# Nanobody variants against methylmalonyl-CoA mutase

An aspartate sits beside an arginine in a surface loop of methylmalonyl-CoA mutase, placing opposite charges side by side in the site this nanobody covers.

The target sequence is: MGGSSAVRVVVAKPGLDGHDRGVKVVVRALRDAGVEVVYTGLRQTPEMVVSAALEEDADAIGLSVLSGAHMTIFSRVMELLAENDARDITVFGGGIIPEADVPELTDMGVAKVFTPGTPTTEISDWVRENVHSLHAGTGSG

The starting nanobody is: QLQLVESGGGLVQAGGSMRLSCAASRNIKHSRMGWHRQAPGKQRELVAKIRGTKTNYADSVKGRFTISRDNTKNTVYLQMNSLKVEDTAVYYCAFVDRRELKLYWGQGTQVTVSS

This is the structural model for those sequences.
Amino acid sequence: MGGSSAVRVVVAKPGLDGHDRGVKVVVRALRDAGVEVVYTGLRQTPEMVVSAALEEDADAIGLSVLSGAHMTIFSRVMELLAENDARDITVFGGGIIPEADVPELTDMGVAKVFTPGTPTTEISDWVRENVHSLHAGTGSG
Amino acid sequence: QLQLVESGGGLVQAGGSMRLSCAASRNIKHSRMGWHRQAPGKQRELVAKIRGTKTNYADSVKGRFTISRDNTKNTVYLQMNSLKVEDTAVYYCAFVDRRELKLYWGQGTQVTVSS
């Protein structure tokens, strides 16, 4: 394959929300920044999301969730990753997540939670700086 | 600070076998580990990686090399069989630290395959 060393991210919008305009904007921004994105679509269960990440050999999972379901969804994703010896996969989140819950999400191992107003360039910059892949070796320079 | 120490390299004749070890100074249970190599004048390339029980190999080594790990010893291994002269390289252990979000490299161990 053409020598690309792109970081691979599975992006999902789990839960019952049928709206994906915002997450599609983030997916495009990540792709424009050179990130390989597998977008799973709407209404994915945590089990489907983790299965996709394992099948795709993903370096990270990005979850776009709404308030109310967020703690359950993130908790279940982290549990499933542990069960599959895949806690090395970086989990980050966005959507409508109460700021008061961010410390608990961080304690369970979520690496970053973005607010709804975060510029997409900040999200793509964070992924490029903080998500690492073993797929490609670094050149000698 | 994480340390990765590779060992087991050396000189071997073509067709021979060798096992490399990479000992980590920290728990590797939930981490992604791999081996890369860099031949003279070439860029560093992935050889093998392991996550849990899932392994992936470069096409050039499939069927000849096996990566494994022992979490109780914080060690990852690379068993190299049917070695070829083109396998000559410095082999590096790599570790992706989920908590610090960093990629760490070992110092490298030389493998030389003579014809």
């Amino acid at each position: 394959m053409g020598g690309s060393s792109a970081v691979r991210v599975v992006v999902a919008k789990p839960g019952l929300d049928g709206h994906d305009r915002g997450v599609k904007v983030v997916v495009r921004a990540l792709r424009d920044a050179g990130v390989e994105v597998v977008y799973t679509g709407l209404r994915q269960t945590p089990e489907m999301v983790v299965s996709a990440a394992l099948e795709e050999d993903a370096d990270a999972i990005g979850l776009s969730v709404l308030s109310g379901a967020h703690m359950t969804i993130f908790s279940r994703v982290m549990e499933l990753l542990a069960e599959n010896d895949a806690r090395d996969i970086t989990v980050f989140g966005g959507g409508i997540i109460p700021e008061a819950d961010v410390p608990e999400l961080t304690d369970m191992g979520v690496a970053k939670v973005f607010t709804p107003g975060t510029p997409t360039t900040e999200i793509s910059d964070w992924v490029r700086e903080n998500v690492h892949s073993l797929h490609a070796g670094t050149g000698s320079g | 600070q994480l340390q990765l120490v590779e060992s087991g390299g050396g000189l071997v004749q073509a067709g021979g076998s060798m096992r490399l070890s990479c000992a980590a100074s920290r728990n590797i249970k939930h981490s992604r580990m791999g081996w890369h190599r860099q031949a003279p004048g070439k860029q560093r390339e992935l050889v093998a990686k392991i996550r849990g029980t899932k392994t992936n190999y470069a096409d050039s080594v499939k069927g000849r090399f096996t990566i494994s790990r022992d979490n109780t010893k914080n060690t990852v291994y690379l068993q190299m069989n049917s070695l070829k002269v083109e396998d000559t390289a410095v082999y590096y252990c790599a570790f992706v630290d989920r908590r610090e979000l960093k990629l760490y490299w070992g110092q490298g161990t030389q493998v030389t395959v003579s014809s």

Numbering is sequential along each chain and follows no antibody scheme. The aspartate is target D88, next to R87. Target D57, D59 and D85 add negative charge, while H132, L134 and H135 offer a surface for packing. Every structure here is computed, and each binding outcome is read from those models rather than measured. Each candidate is compared with the reference, meaning the best design so far.

1. M33V shortens and branches a CDR1 methionine that only grazes target L134. Computed binding goes down, and the starting design remains the reference. The candidate has no reliable pose, and so faint a contact does not explain the loss.

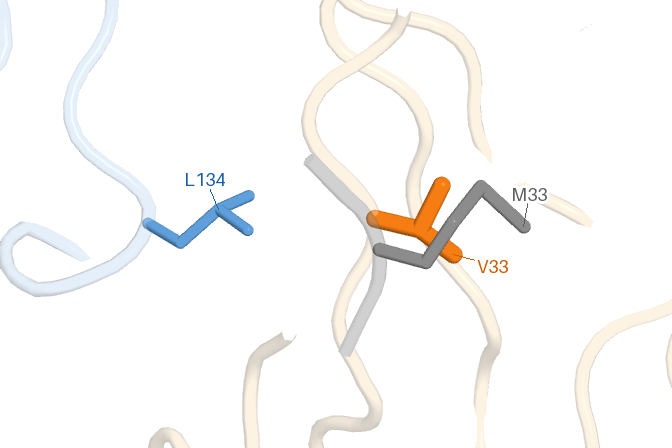
M33V is shown near target L134, with the old side chain gray, the new one orange and the target blue. These views use one predicted model apiece and draw its polar contacts as dashes; the text follows the consensus of the predictions, so the two can differ.

2. R51K/L101E changes CDR2 and CDR3 together. Binder R51 forms salt bridges with target D57 and D88, hydrogen-bonds to the backbone of target A58, and lies against A86 and I89. Binder L101 rests on target N130 and bonds through its backbone to H132. With this pair computed binding goes down, so neither mutation is kept. No dependable placement emerges. Lysine may span the aspartates less well than arginine, or glutamate may be unwelcome near an acidic surface, but the effects cannot be separated.

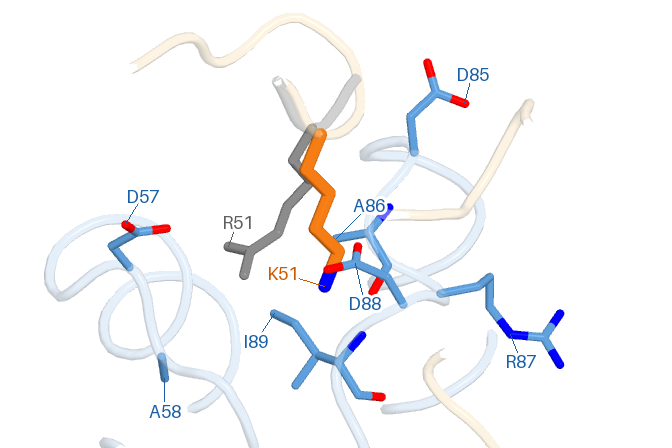
R51K is laid onto the reference pose, among target residues including D57, A58 and D88.

3. K54R exchanges one positive side chain for another in CDR2, where the lysine hydrogen-bonds to the backbone of target L54. Computed binding goes up sharply, and this candidate becomes the reference. The arginine takes different partners, bonding to the backbone of target N84 and forming a salt bridge with D88. Binder R32 and R51 also gain hydrogen bonds to the backbones of target H132 and D57, respectively. Since the charge is unchanged, the benefit probably comes from arginine's reach and its broad array of hydrogen-bond donors.

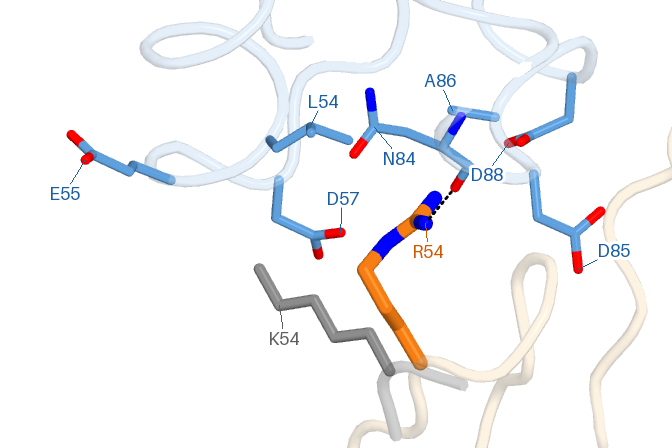
K54R appears with target residues including L54, N84, D85 and D88.

4. R32A/M33V alters neighbors in CDR1. Binder R32 forms salt bridges with target D59 and D88, bonds to their backbones and that of H132, and leans on L134, which binder M33 only brushes. Computed binding goes up, and both mutations join K54R in the reference. A32 simply sits against target D88, which binder R98 now touches too. Perhaps R32 costs more in crowding and lost hydration than its salt bridges repay. M33V alone is unfavorable in the starting design, which points toward the alanine, but R32A is not tested by itself.

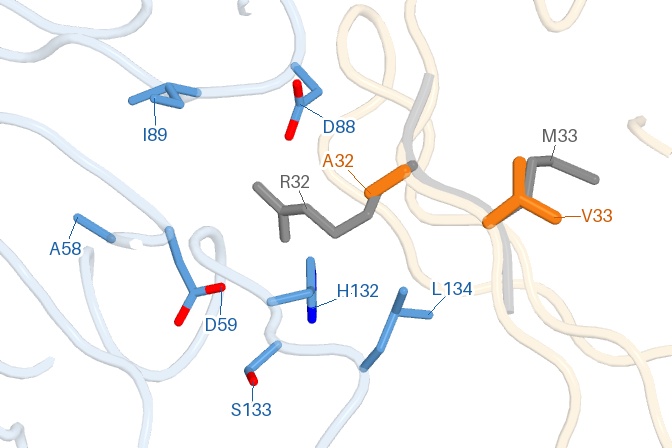
R32A/M33V is drawn with target residues including D59, D88, H132 and L134.

5. G34F puts an aromatic ring on a CDR1 glycine that lies just within reach of target L134. Computed binding goes down a long way, and the glycine stays. The model cannot place this candidate with confidence. A plausible reading is that the ring has no room, either against the target or within the nanobody.

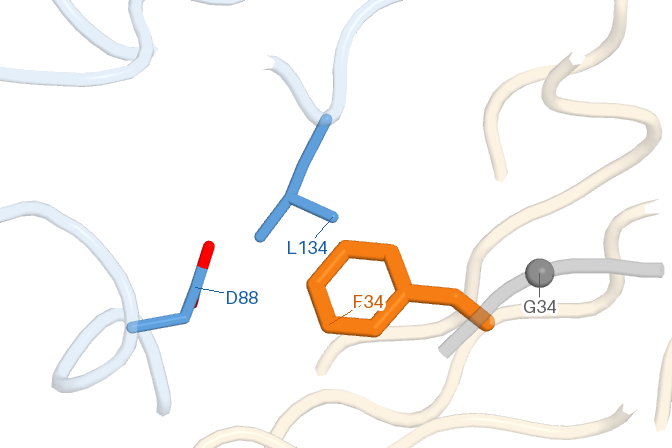
G34F is shown with target D88 and L134.

6. A58T adds a hydroxyl and a branch to the binder's A58, a CDR2 residue with no persistent target contact. Computed binding is essentially unchanged, and the reference stands. The threonine finds no steady partner either, which probably explains the indifference, although binder R54 picks up a contact with target L54.

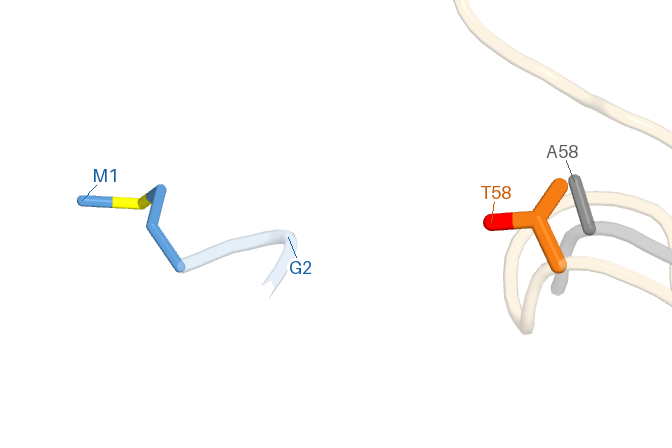
The binder's A58T appears with target M1 and G2.

7. G52Y replaces a CDR2 glycine that skims target D85 and D88. The mutation sends computed binding steeply down and is left behind. The tyrosine does lie against D85, but binder R51 loses its bond to the backbone of target D57, and binder R54 its salt bridge with D88. The ring seems to gain its contact by displacing more useful neighbors.

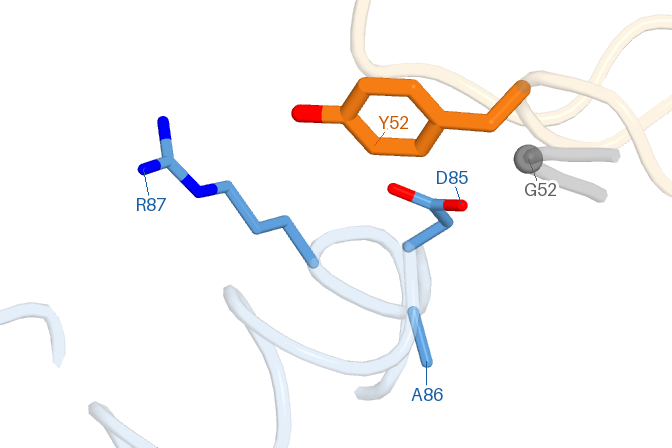
G52Y is drawn beside target D85, A86 and R87.

8. H30Y/A32L enlarges two CDR1 residues, the histidine resting on target R87 and the alanine on D88. Computed binding goes down markedly, leaving the reference as it is. Y30 touches and hydrogen-bonds to R87, L32 contacts D88 and L134, and some packing is added elsewhere. However, binder H36, R51 and R54 lose their bonds to the backbones of target L134, D57 and N84, respectively. Extra bulk may shift the nanobody out of register, though this candidate alone cannot say which mutation is responsible.

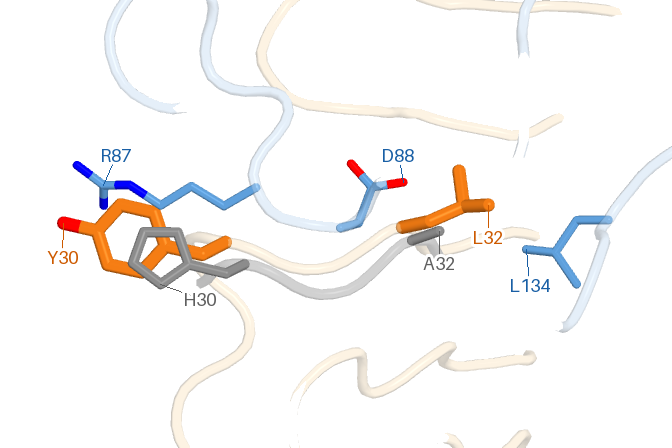
H30Y/A32L is shown with target R87, D88 and L134.

9. T53S removes a methyl group from a CDR2 residue whose backbone hydrogen-bonds to target D85. Computed binding holds about level, and the reference keeps its threonine. Serine makes the same bond, and binder R54 adds a contact with target L54. An interaction made by the main chain presumably has little need of the methyl.

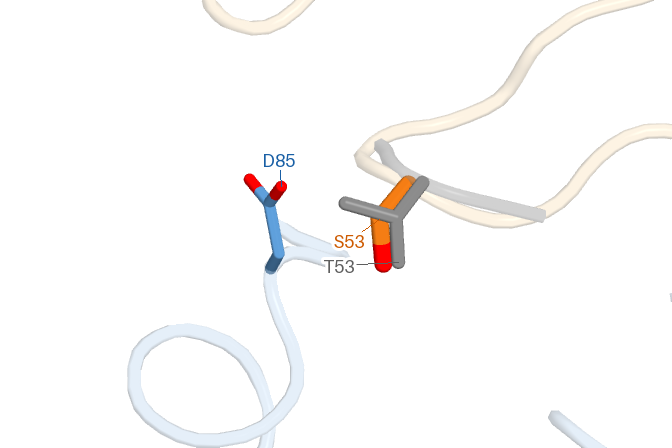
T53S appears next to target D85.

10. R98E reverses the charge of a CDR3 arginine that bonds to the backbone of target R87 and lies along R87 and D88. There is little change in computed binding, so the arginine is retained. The glutamate forms a salt bridge with R87, while binder H30 gains hydrogen bonds to target D85 and R87. On the other hand, binder K49 loses its bond to target H135, and binder R51 its bond to the D57 backbone. Gains and losses appear to cancel.

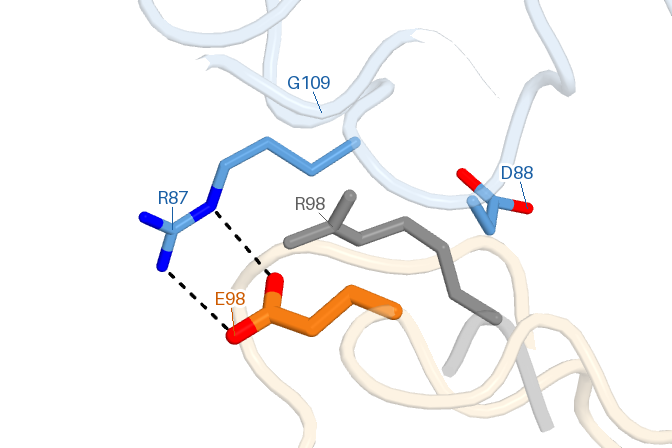
R98E is drawn with target R87, D88 and G109.

11. R51Y substitutes a neutral ring for the arginine that bridges target D57 and D88 and bonds to the backbones of target D57 and A58. Computed binding goes far down, and R51 stays. No trustworthy pose is found. Tyrosine cannot offset the charge of the aspartates, which is a likely cause, and its rigid shape may also fit poorly.

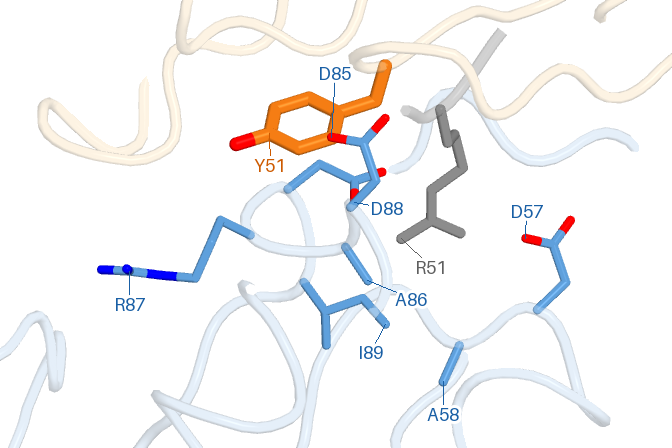
R51Y is shown among target residues including D57, A58, D88 and I89.

12. A32N/K102S changes the CDR1 alanine lying against target D88 and a CDR3 lysine that hardly reaches target H132. Together they take computed binding down substantially, and neither is carried forward. N32 contacts D88 and L134, S102 remains marginal, and binder R54 loses its bond to the backbone of target N84. That bond also disappears in the candidate containing L32, so size at position 32 is a reasonable suspect, although K102S may contribute.

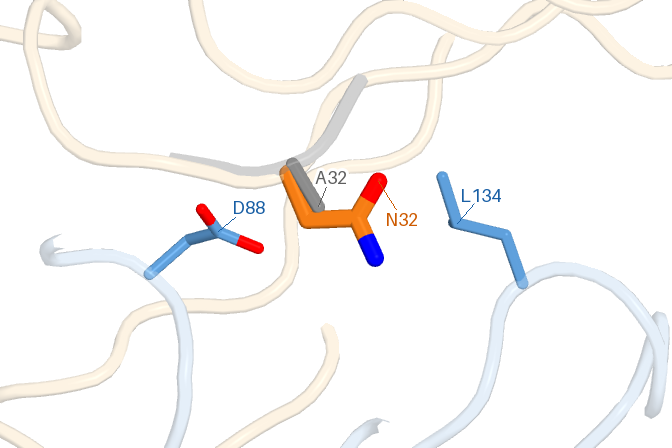
A32N appears with target D88 and L134.

13. H30Y, now on its own, replaces the histidine that rests on target R87. Computed binding goes up, making this the new reference. The tyrosine stays against R87, binder K29 joins it there, and binder R98 extends onto target I89 and T90. The larger ring probably helps CDR1 and CDR3 settle around this loop. Candidate 8 differs from this one only by A32L, so its loss can now be traced to the leucine, at least alongside Y30.

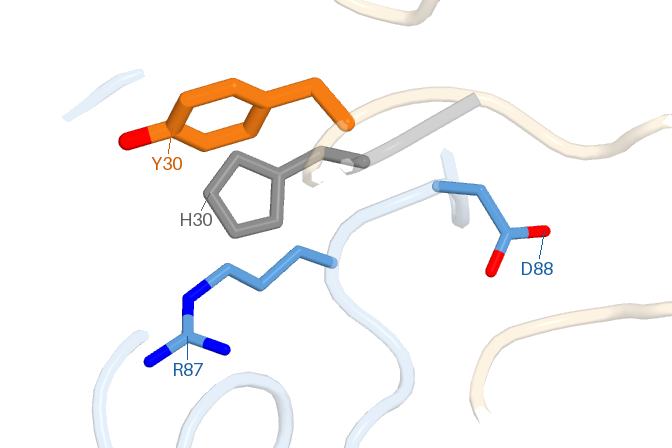
H30Y is drawn beside target R87 and D88.

14. G52L/R98L introduces leucine in both CDR2 and CDR3. The glycine lightly touches target D85 and D88, while the arginine bonds to the backbone of target R87 and runs along R87 through T90. Computed binding goes down heavily, and the pair is dropped. The pose is too uncertain for contacts to be read. Crowding at position 52 would agree with G52Y, but losing the arginine could matter as well.

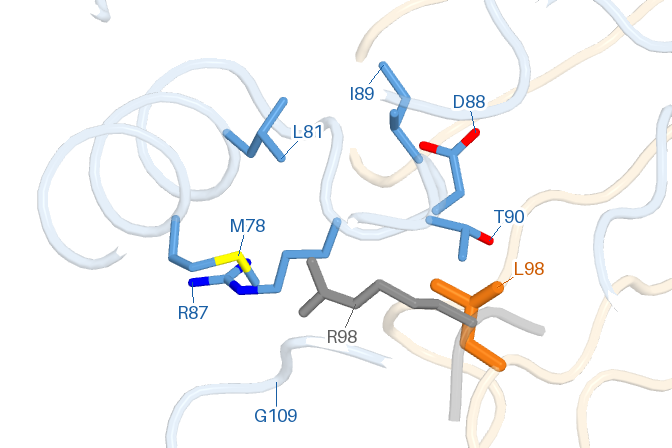
R98L is shown with target residues including R87, D88, I89 and T90.

15. R51N puts a short, neutral amide in place of the arginine linking target D57, A58 and D88. Computed binding goes down by a wide margin, so the reference is unchanged. Asparagine still touches and hydrogen-bonds to D88, but the salt bridges and the bonds to the target backbone are gone. Binder K29 also leaves target R87, and binder R98 leaves I89 and T90. Taken with the lysine and tyrosine candidates, this suggests that position 51 needs arginine's combination of charge, length and donors.

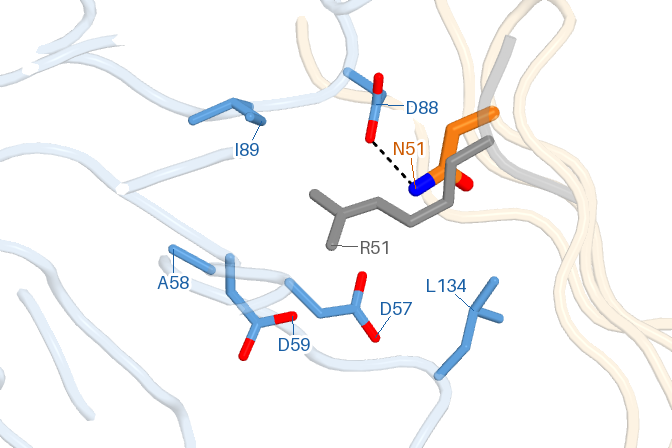
R51N appears among target residues including D57, A58, D59 and D88.

16. R98A trims to a methyl the arginine that covers target R87 through T90 and bonds to the R87 backbone. Computed binding goes down strongly, and R98 is kept. The alanine touches only R87. CDR1 rearranges too: K29 trades target R87 for a salt bridge with D85, Y30 and A32 gain backbone hydrogen bonds, and A32 loses its packing against target D88 and L134. Since glutamate is tolerated in an earlier reference, position 98 seems to need a long polar side chain that engages this loop more than it needs a positive charge.

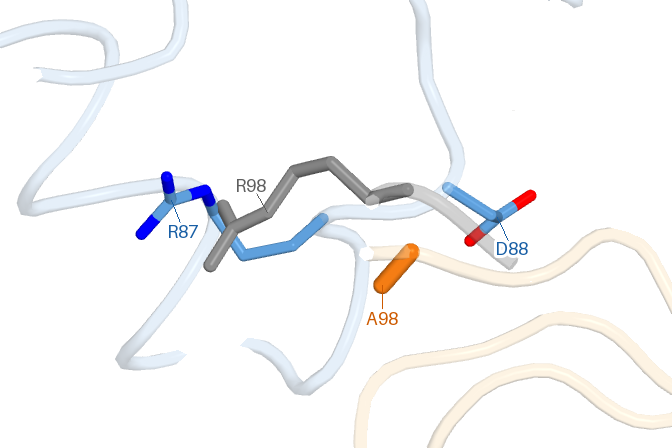
R98A is shown with target R87 and D88, with the reference binder laid onto the candidate's pose.

The best design overall is candidate 13, which carries H30Y/R32A/M33V/K54R. Its computed binding is far above that of the start, and its interface is predicted with confidence.

Its sequence is: QLQLVESGGGLVQAGGSMRLSCAASRNIKYSAVGWHRQAPGKQRELVAKIRGTRTNYADSVKGRFTISRDNTKNTVYLQMNSLKVEDTAVYYCAFVDRRELKLYWGQGTQVTVSS

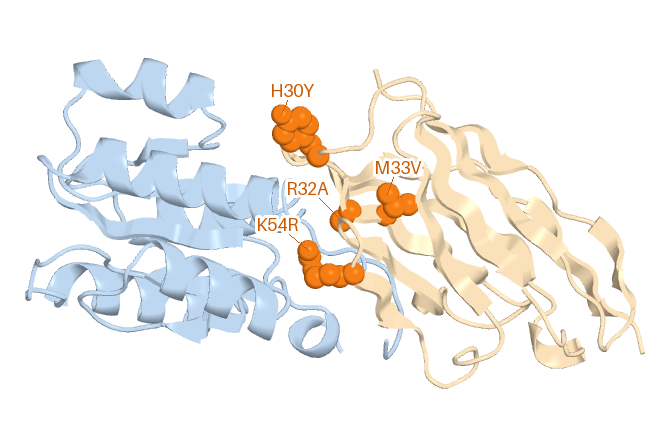
The whole final complex is shown with the target pale blue, the binder pale orange and the side chains that differ from the start as orange spheres.

For this target, the predictions favor arginines at binder positions 51 and 54, converging on target D88 while bonding to nearby backbone, with R51 also pairing with target D57. Around target R87 they favor tyrosine at binder position 30 and a long polar side chain at 98. Binder H36, L46, K49, V96, L101 and L103 cover target H132, L134 and H135, though none is varied alone, so their preferences remain open. The conservative changes at binder positions 53 and 58 make little difference.

The predictions also favor small residues between these contacts: alanine at binder position 32, accompanied here by valine at 33, and glycine at 34 and 52. The changes to avoid are adding bulk at 32, 34 or 52, replacing R51, and cutting position 98 back to alanine, because the contacts such mutations add do not appear to repay the ones they disturb.